# Reading a minibinder's interface with 2-hydroxychromene-2-carboxylate isomerase

The binder covers a varied surface on 2-hydroxychromene-2-carboxylate isomerase from Alphaproteobacteria: a stretch of loops bearing arginines and aromatic rings, and a helical patch where leucines lie among charged residues. The binder has 78 residues, with two helices joined by a long loop.

Target sequence: MPGAAEIDFYLGLGSRYSYLAASQVERIEKTYDCRFVWKPIASGALMDRRGGNPFRGEPLSGQYDWGYREYDAKCWADYYGIPFREPIGFRVDPDRLALACLAADRQGALVPCCRLLQQLIFVDGVAIDDTVLAGLAEPLGLDAEVFQRDLQAPQTRARHERLLDEAKGRGAFGVPTFFLGDRMFWGNDRLVLLEAALAA

Starting binder: SLSGLDPEEKELFLRVVDATERLAREQGLYADDGPYVEAPDASDQFTDEENARFRRAVEKRMRAFVEEERRRGRRGRR

The predicted pose of the binder on its target:
């Protein structure tokens, strides 16, 4: 039997636009009978690998101004009918957010972990620390000792590095980024074009 | 909406979150999907009991959200 179309979805757990895009995934999967493959990465690491992070220093243009991005994210959240709270920062290296999701994936909870972290960050307003990360296992139904081991495991870090290299090699320069085959769609605001492609 | 919390838990939860956000904005901190931004610590503004209650409320929020997602998944297709 032919399988449903697959969309590779590179996301950052600290990315407001990844949160916004993620809210639309179930609708898109149902509408077009497709499947998103979630690929969490540290978006700062992706931008740094490409030799320029537009969020370091003065904004390159208004679209990188964080005041505007707060306003714009609120507009998108209102349009989607979902909540949005400006993130207040982290008490862990953001790499650890991606690593937590990859560790949860080893026990089959990748998407639930991504969604839970996005909820805590962009809806509940929780600053993520190591206690919150350790606390993810129980609600996700994970073995906590295995989760903690995997969170620190070299294999988990190696998988994250492979995902970063993969994203860079495919031409991604930020998150969220979607691939339908070789076709790249960067940004929450490109979902309309992804959907047009799925409808064809 | 902080579903899964009773009204007293919601009130405390929002006080802690709002205090942290106020410190972040006073310090000019902007959290985005790029460079690491360390969240300021508002725990000094609350008693040990209040901080412990906030931690438990975060756990309740996690359980409530995952339960809601599981119910949505059972009703809907993947």
């Amino acid at each position: 039997m032919p399988g449903a179309a697959e969309i590779d979805f590179y996301l950052g757990l600290g990315s407001r636009y990844s949160y916004l895009a993620a809210s639309q995934v179930e609708r898109i999967e149902k509408t077009y009978d497709c499947r998103f493959v979630w690929k969490p990465i540290a978006s700062g690491a992706l931008m740094d690998r490409r030799g320029g992070n537009p969020f370091r220093g003065e904004p390159l243009s208004g679209q990188y101004d964080w005041g505007y991005r707060e306003y714009d994210a609120k507009c998108w959240a209102d349009y989607y009918g979902i909540p949005f709270r400006e993130p207040i920062g982290f008490r862990v290296d953001p790499d650890r957010l991606a690593l937590a999701c990859l560790a949860a994936d080893r026990q089959g909870a990748l998407v639930p972990c991504c969604r839970l972290l996005q909820q805590l960050i962009f809806v509940d307003g929780v600053a993520i620390d190591d206690t919150v990360l350790a606390g993810l296992a129980e609600p996700l139904g994970l073995d906590a000792e295995v989760f903690q081991r995997d969170l620190q495991a070299p294999q988990t870090r190696a998988r994250h590095e492979r995902l970063l290299d993969e994203a860079k090699g495919r031409g991604a320069f930020g998150v969220p980024t979607f691939f339908l085959g070789d076709r790249m769609f960067w940004g929450n605001d490109r979902l309309v074009l992804l959907e047009a492609a799925l409808a064809a | 909406s902080l579903s899964g919390l009773d009204p007293e838990e919601k009130e405390l939860f929002l006080r802690v979150v709002d205090a942290t956000e106020r410190l972040a904005r006073e310090q000019g901190l902007y959290a985005d999907d790029g460079p690491y931004v360390e969240a300021p610590d508002a725990s000094d503004q609350f008693t040990d009991e209040e901080n412990a209650r906030f931690r438990r409320a975060v756990e309740k929020r996690m359980r409530a959200f995952v339960e809601e997602e599981r119910r949505r998944g059972r009703r809907g297709r993947r």

All structures here are predicted, and each outcome comes from comparing such models, not from measurement. Every design is built on and judged against the incumbent, the best so far, which is initially the starting binder. Swaps always refer to binder positions.

## R25K/G34M

What is the predicted effect of R25K/G34M on affinity?

Result: Predicted affinity decreases.

In helix 1, K25 fails to keep arginine's salt bridge to target E70. In the loop, M34 rests against target S43, G44, M47 and F55, which glycine only grazed, but binder D33 loses its backbone hydrogen bonds. The added bulk may crowd its neighbor.

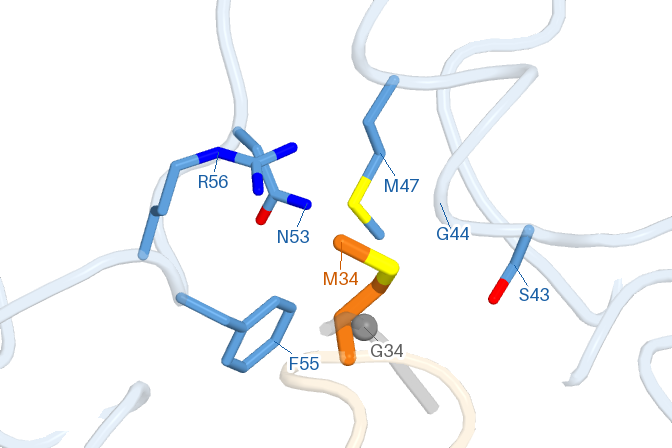
G34M near target S43, M47 and F55, with the old side chain gray, the new one orange and target residues blue. These views use one predicted model apiece and draw its polar contacts as dashes; the text follows the consensus of the predictions, so the two can differ.

## L2R/R63L/E69D/R78H

Which direction does modelled binding move with L2R/R63L/E69D/R78H?

Result: Nowhere; it stays about flat.

In helix 2, L63 trades a salt bridge with target E138 for nonpolar contact with target P139. D69 keeps the bridge to target R115, though it nears the like-charged target E26. Positions 2 and 78 have little contact before or after. The incumbent stays.

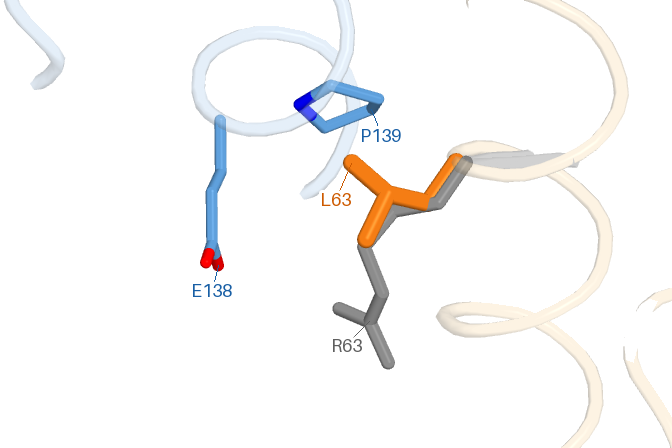
R63L beside target E138 and P139.

## F13L/E38Y/D41N/R78E

Is the target expected to be bound less tightly after F13L/E38Y/D41N/R78E?

Result: Yes, less tightly.

F13 in helix 1 lies against target D124 and V126, whereas the smaller leucine only brushes D124. Y38 adds little, N41 meets target R91, and E78 stays free. Binder Y36 also loosens its hold on the target's F90–P94 loop, so either loss could matter.

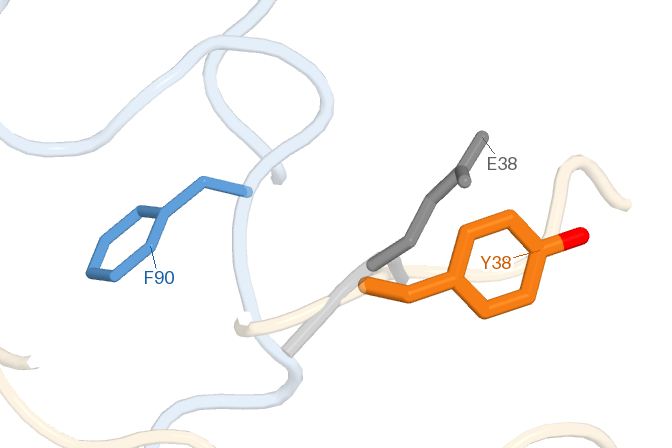
E38Y near target F90.

## Y30Q/R63I

How does Y30Q/R63I look for predicted binding?

Result: Unremarkable, with binding essentially unchanged.

Glutamine at loop position 30 leans on target W66 as tyrosine did, so a ring seems optional here. I63 gives up target E138 for P139, again at no evident cost. Neither swap is kept.

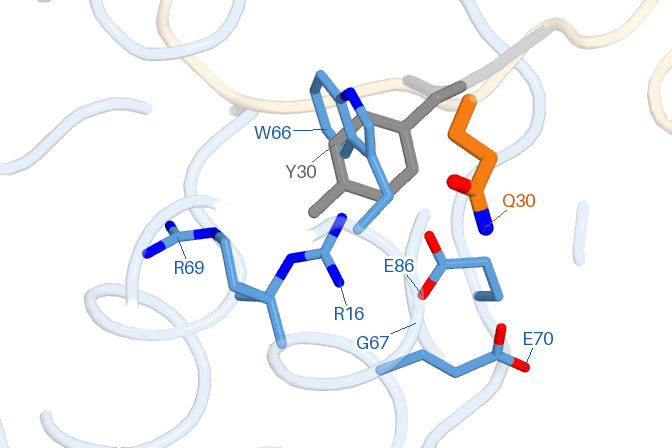
Y30Q among target R16, W66 and E70.

## E21V/E38L

Is it true that E21V/E38L would leave predicted binding unaffected?

Result: No, it would drop.

V21 still touches target I88 but cannot pair with target R85, and binder D18 loses its own bridge to that arginine. Loop residues 31 and 33 shed backbone hydrogen bonds too. L38's new contact with target R91 apparently cannot compensate.

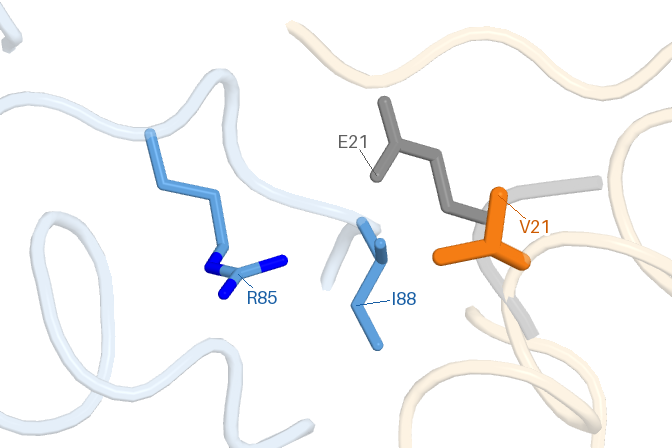
E21V beside target R85 and I88.

## V58T/R63E

Would V58T/R63E make the binder better in the model?

Result: Probably not; it looks unchanged.

Threonine, shaped much like valine, preserves the helix 2 contact with target V126. E63 turns attraction to target E138 into a like-charge encounter, suggesting that the original bridge contributes little. The incumbent stands.

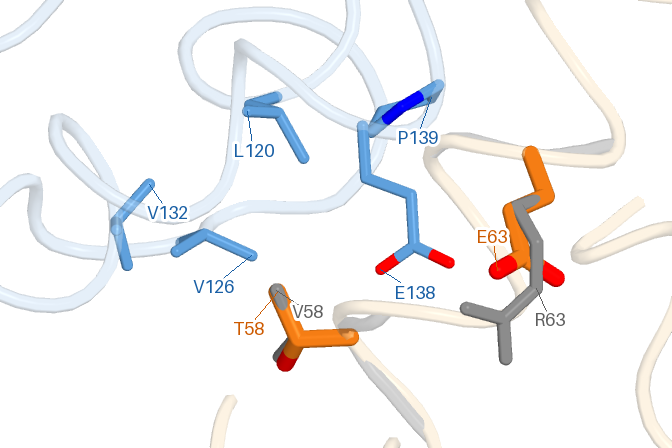
V58T/R63E near target V126, E138 and P139.

## V17L/D41W/M62R/R63H

How does V17L/D41W/M62R/R63H affect computed affinity?

Result: It decreases sharply.

The model cannot place this binder reliably, so only the old contacts offer clues. V17 lay against target R85 and G125, D41 near R91, and R63 on E138. M62 nestled among target L116, L120, L136 and P139, an oily site ill suited to arginine's charge. That makes M62R a suspect, though it is not isolated.

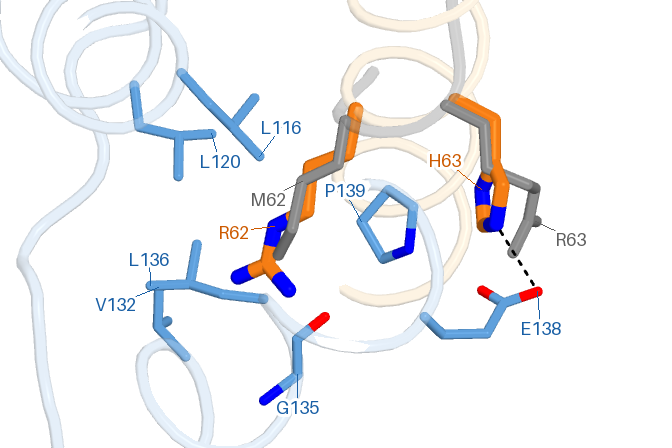
M62R/R63H near target L116, L120, L136, E138 and P139.

## T20E/A24M

Which way does predicted binding go with T20E/A24M?

Result: Upward.

In helix 1, E20 retains threonine's contact with target I88 and adds a salt bridge to target R91. M24 reaches I88, which alanine scarcely touched. Charge pairing and nonpolar contact may both help, despite backbone hydrogen bonds lost at binder D33. This design becomes the incumbent.

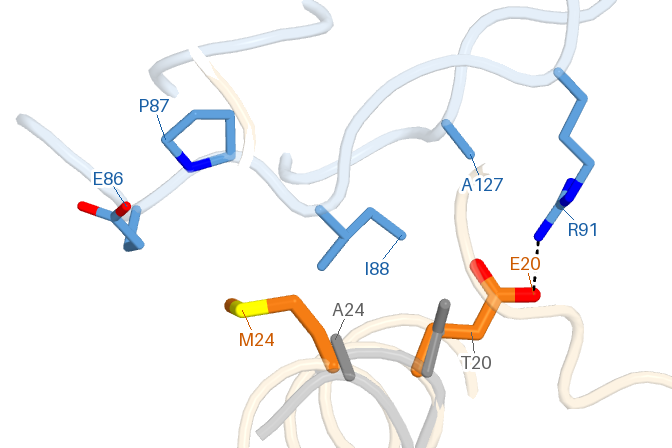
T20E/A24M beside target I88 and R91.

## R25N/D32Y/Y36I/A39Q

Does the model bind the target less tightly after R25N/D32Y/Y36I/A39Q?

Result: Yes, less tightly.

N25 loses the bridge to target E70. Y32 keeps touching target W66 but forfeits aspartate's bridges to target R16 and R69. I36 slips off target F90 and V92, touching D93 and P94, and Q39 loses the backbone-to-backbone bond with F90. Any of these could contribute.

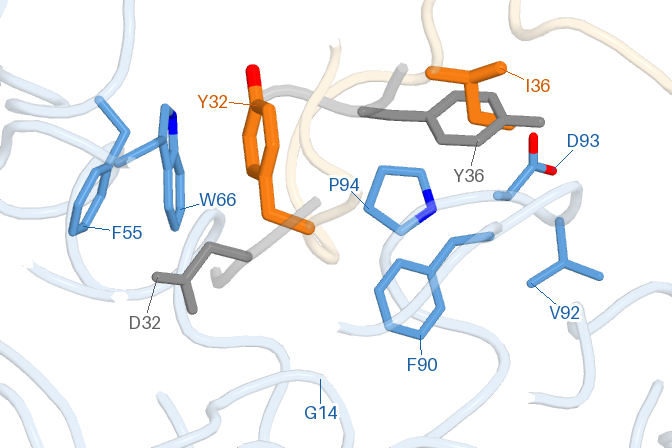
D32Y/Y36I near target W66, F90, V92 and P94.

## V17T/D33E/Y36W/E59Q

What is the predicted outlook for V17T/D33E/Y36W/E59Q?

Result: Promising; binding improves.

T17's hydroxyl adds a hydrogen bond to target R85. The longer E33 bonds to target S15 as well as S43 and pairs with target R69. W36 spreads its larger ring along target F90 through P94. Q59 bonds to target E138 and the G135 backbone, where glutamate had no lasting contact. The credit cannot be divided, and all four swaps enter the new incumbent.

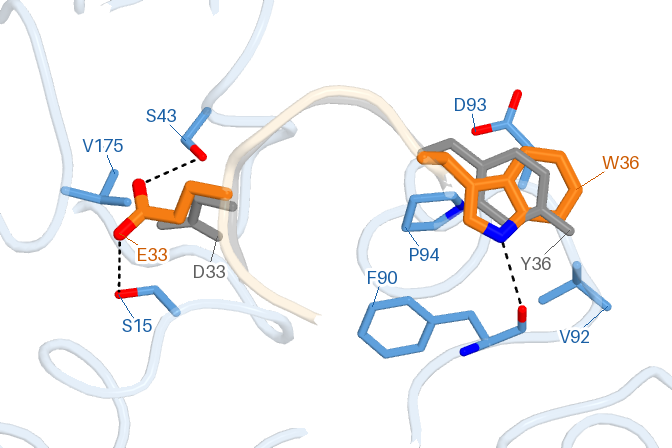
D33E/Y36W with target S15, S43, F90 and P94.

## S1N/E20R

Would S1N/E20R leave modelled binding as it is?

Result: No, it would fall.

Position 1 stays clear of the target, which points to position 20. Arginine there touches target I88 and A127 but cannot pair with target R91. Binder E38 takes over that pairing, while binder A39 and P40 come off I88. Acid at 20 seems to suit this region better.

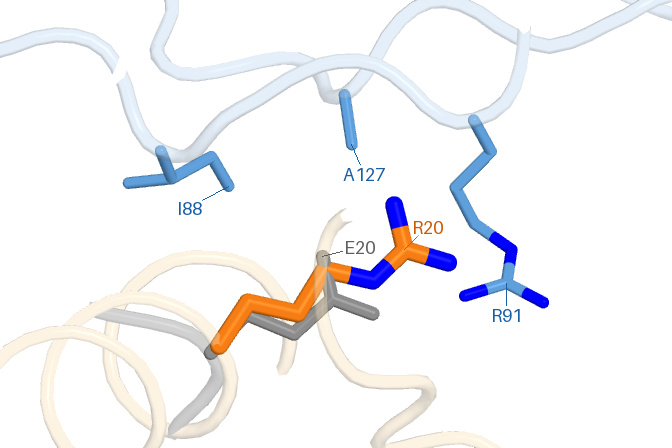
E20R near target I88, R91 and A127.

## G28A/E33F/A39Q/M62Q

Is G28A/E33F/A39Q/M62Q predicted to improve the binder?

Result: Probably not; it looks far worse.

F33 finds nonpolar partners in target M47, F55 and W66 but abandons glutamate's hydrogen bonds and salt bridge. Q39 loses the backbone pairing with target F90. The polar Q62 covers less of the oily patch, leaving target V132, G135 and L136. Position 28 stays out of contact, so the other swaps are likelier causes.

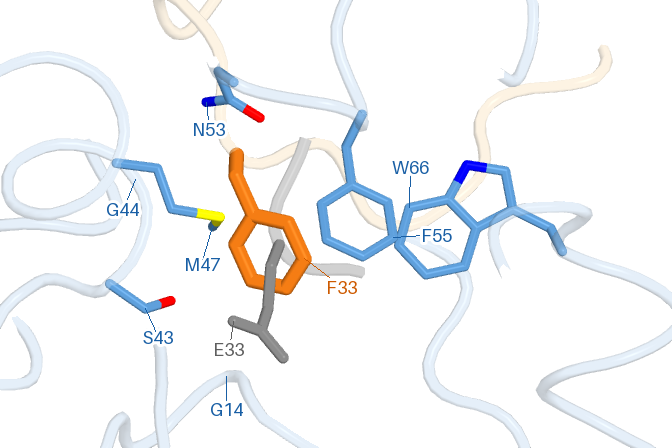
E33F among target S43, M47, F55 and W66.

## R55T/G76R

What does R55T/G76R do to expected affinity?

Result: It has no discernible effect.

In helix 2, T55 gives up a salt bridge to target D129 but also removes a positive charge near target R91, changes that may cancel. R76 finds no steady partner. Neither swap carries forward.

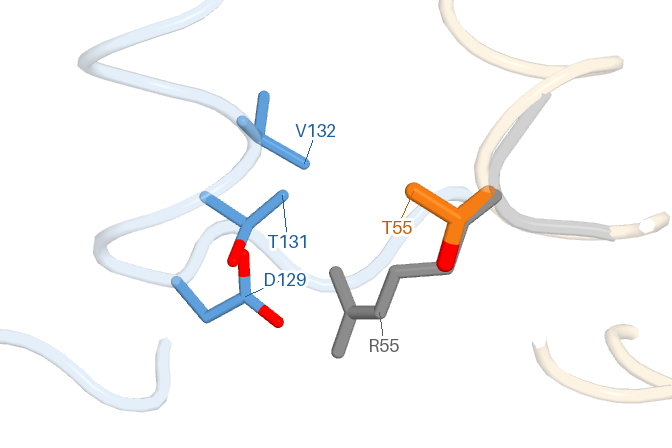
R55T near target D129 and T131.

## E20R/E21Q/E33R/A39K

Where does computed binding move with E20R/E21Q/E33R/A39K?

Result: Downward.

Replacing the glutamates removes their bridges to target R91, R85 and R69. R20 and Q21 touch target I88, Q21 bonds to the target E86 backbone, and R33 retreats to target W66. K39 loses the pairing with target F90. Added positive charge plausibly fits poorly on this arginine-rich surface.

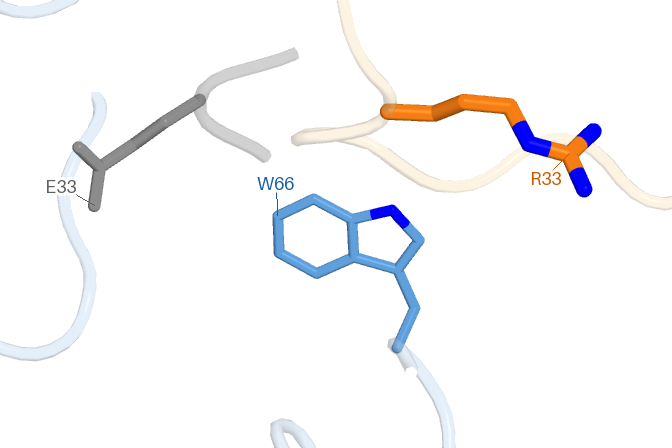
E33R near target W66, with the old binder laid onto the new pose.

## L29V/A31E/P35A/E69P

Is a looser hold on the target predicted after L29V/A31E/P35A/E69P?

Result: Yes, a looser one.

E31 loses alanine's backbone bond to target R16 and its close fit against target P87. A35 shifts from target R56 to F55, while position 29 remains peripheral. P69 removes the bridge to target R115, and proline may also distort helix 2.

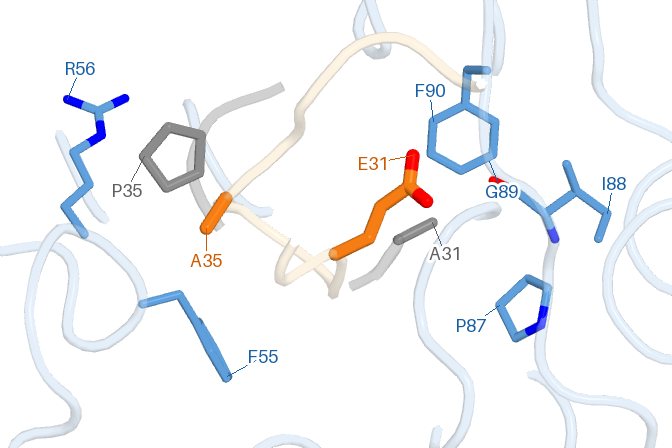
A31E/P35A near target F55, R56 and P87.

## G28A/R72Q

How does modelled binding look with G28A/R72Q?

Result: Unremarkable; it hardly changes.

A28 again makes no lasting contact. Near the end of helix 2, Q72 drops both an attraction to target E26 and a repulsion from target R115, perhaps an even trade. The incumbent remains.

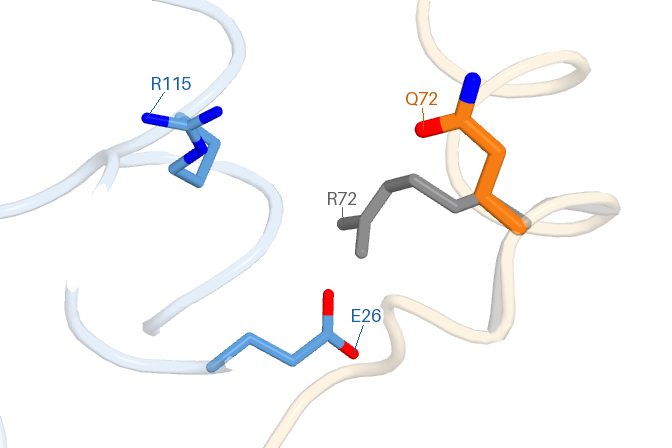
R72Q near target E26 and R115.

## E20K/L29I/E33D/D41N

Is predicted binding indifferent to E20K/L29I/E33D/D41N?

Result: No, it drops.

K20 touches target I88 but loses the R91 bridge, and binder A39 and P40 leave I88, much as with S1N/E20R. The shorter D33 still pairs with target R69 but loses the hydrogen bond to target S15. I29 is out of contact, and N41 stays on target R91. Charge reversal at 20 is the likeliest cause.

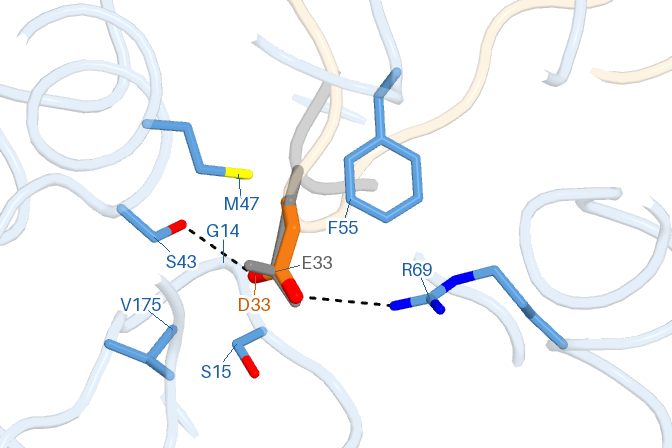
E33D among target S15, S43 and R69.

## R55N/R63S

Would R55N/R63S be expected to make a better binder?

Result: Probably not; it looks about the same.

N55 leaves target D129 and T131, and S63 gives up target E138 and only skims P139. As earlier swaps suggested, these helix 2 arginines seem dispensable. The incumbent is retained.

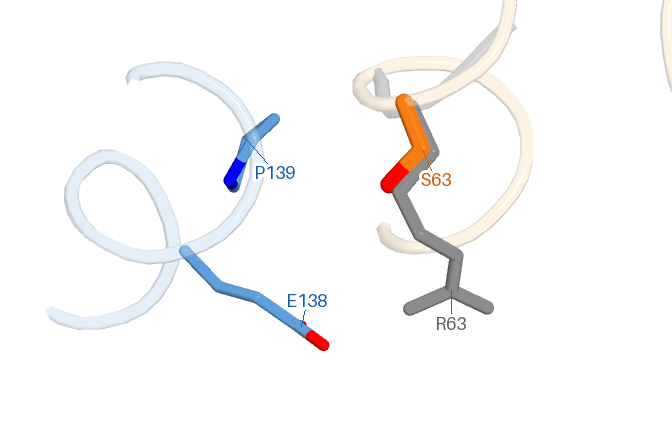
R63S beside target E138 and P139.

## What this target wants

The best design carries V17T/T20E/A24M/D33E/Y36W/E59Q. It has a confidently modelled interface and is predicted to bind better than the starting binder.

Final binder: SLSGLDPEEKELFLRVTDAEERLMREQGLYADEGPWVEAPDASDQFTDEENARFRRAVQKRMRAFVEEERRRGRRGRR

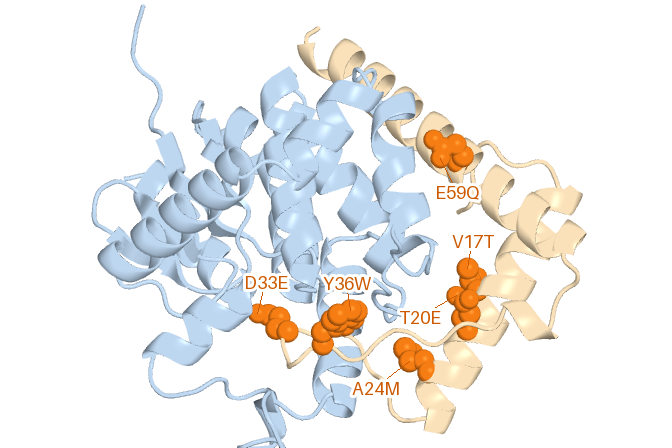
The whole final complex, with the target pale blue, the binder pale orange and side chains that differ from the start as orange spheres.

Because swaps came in groups, preferences at single positions are inferences. The predictions favor acids facing the target's arginines: binder D18 and E21 at R85, E20 at R91, D32 at R16 and R69, and E33 at R69. Binder R25 supplies the opposite charge for target E70.

They also favor a large aromatic at binder 36 along target F90–P94, and small alanines at 31 and 39, where the binder's backbone bonds to the target. Nonpolar binder residues suit the other main contacts: F13 on target V126, M24 on I88, and M62 in the leucine patch. Binder T17 and Q59 add hydrogen bonds, while 55, 63 and 72 tolerate change.

The predictions argue against positive charge at binder 20, removing the acids at 21 and 33, larger residues at 31 and 39, and proline at 69. Both of the largest predicted losses include a polar or charged replacement for M62, so that position is best kept hydrophobic.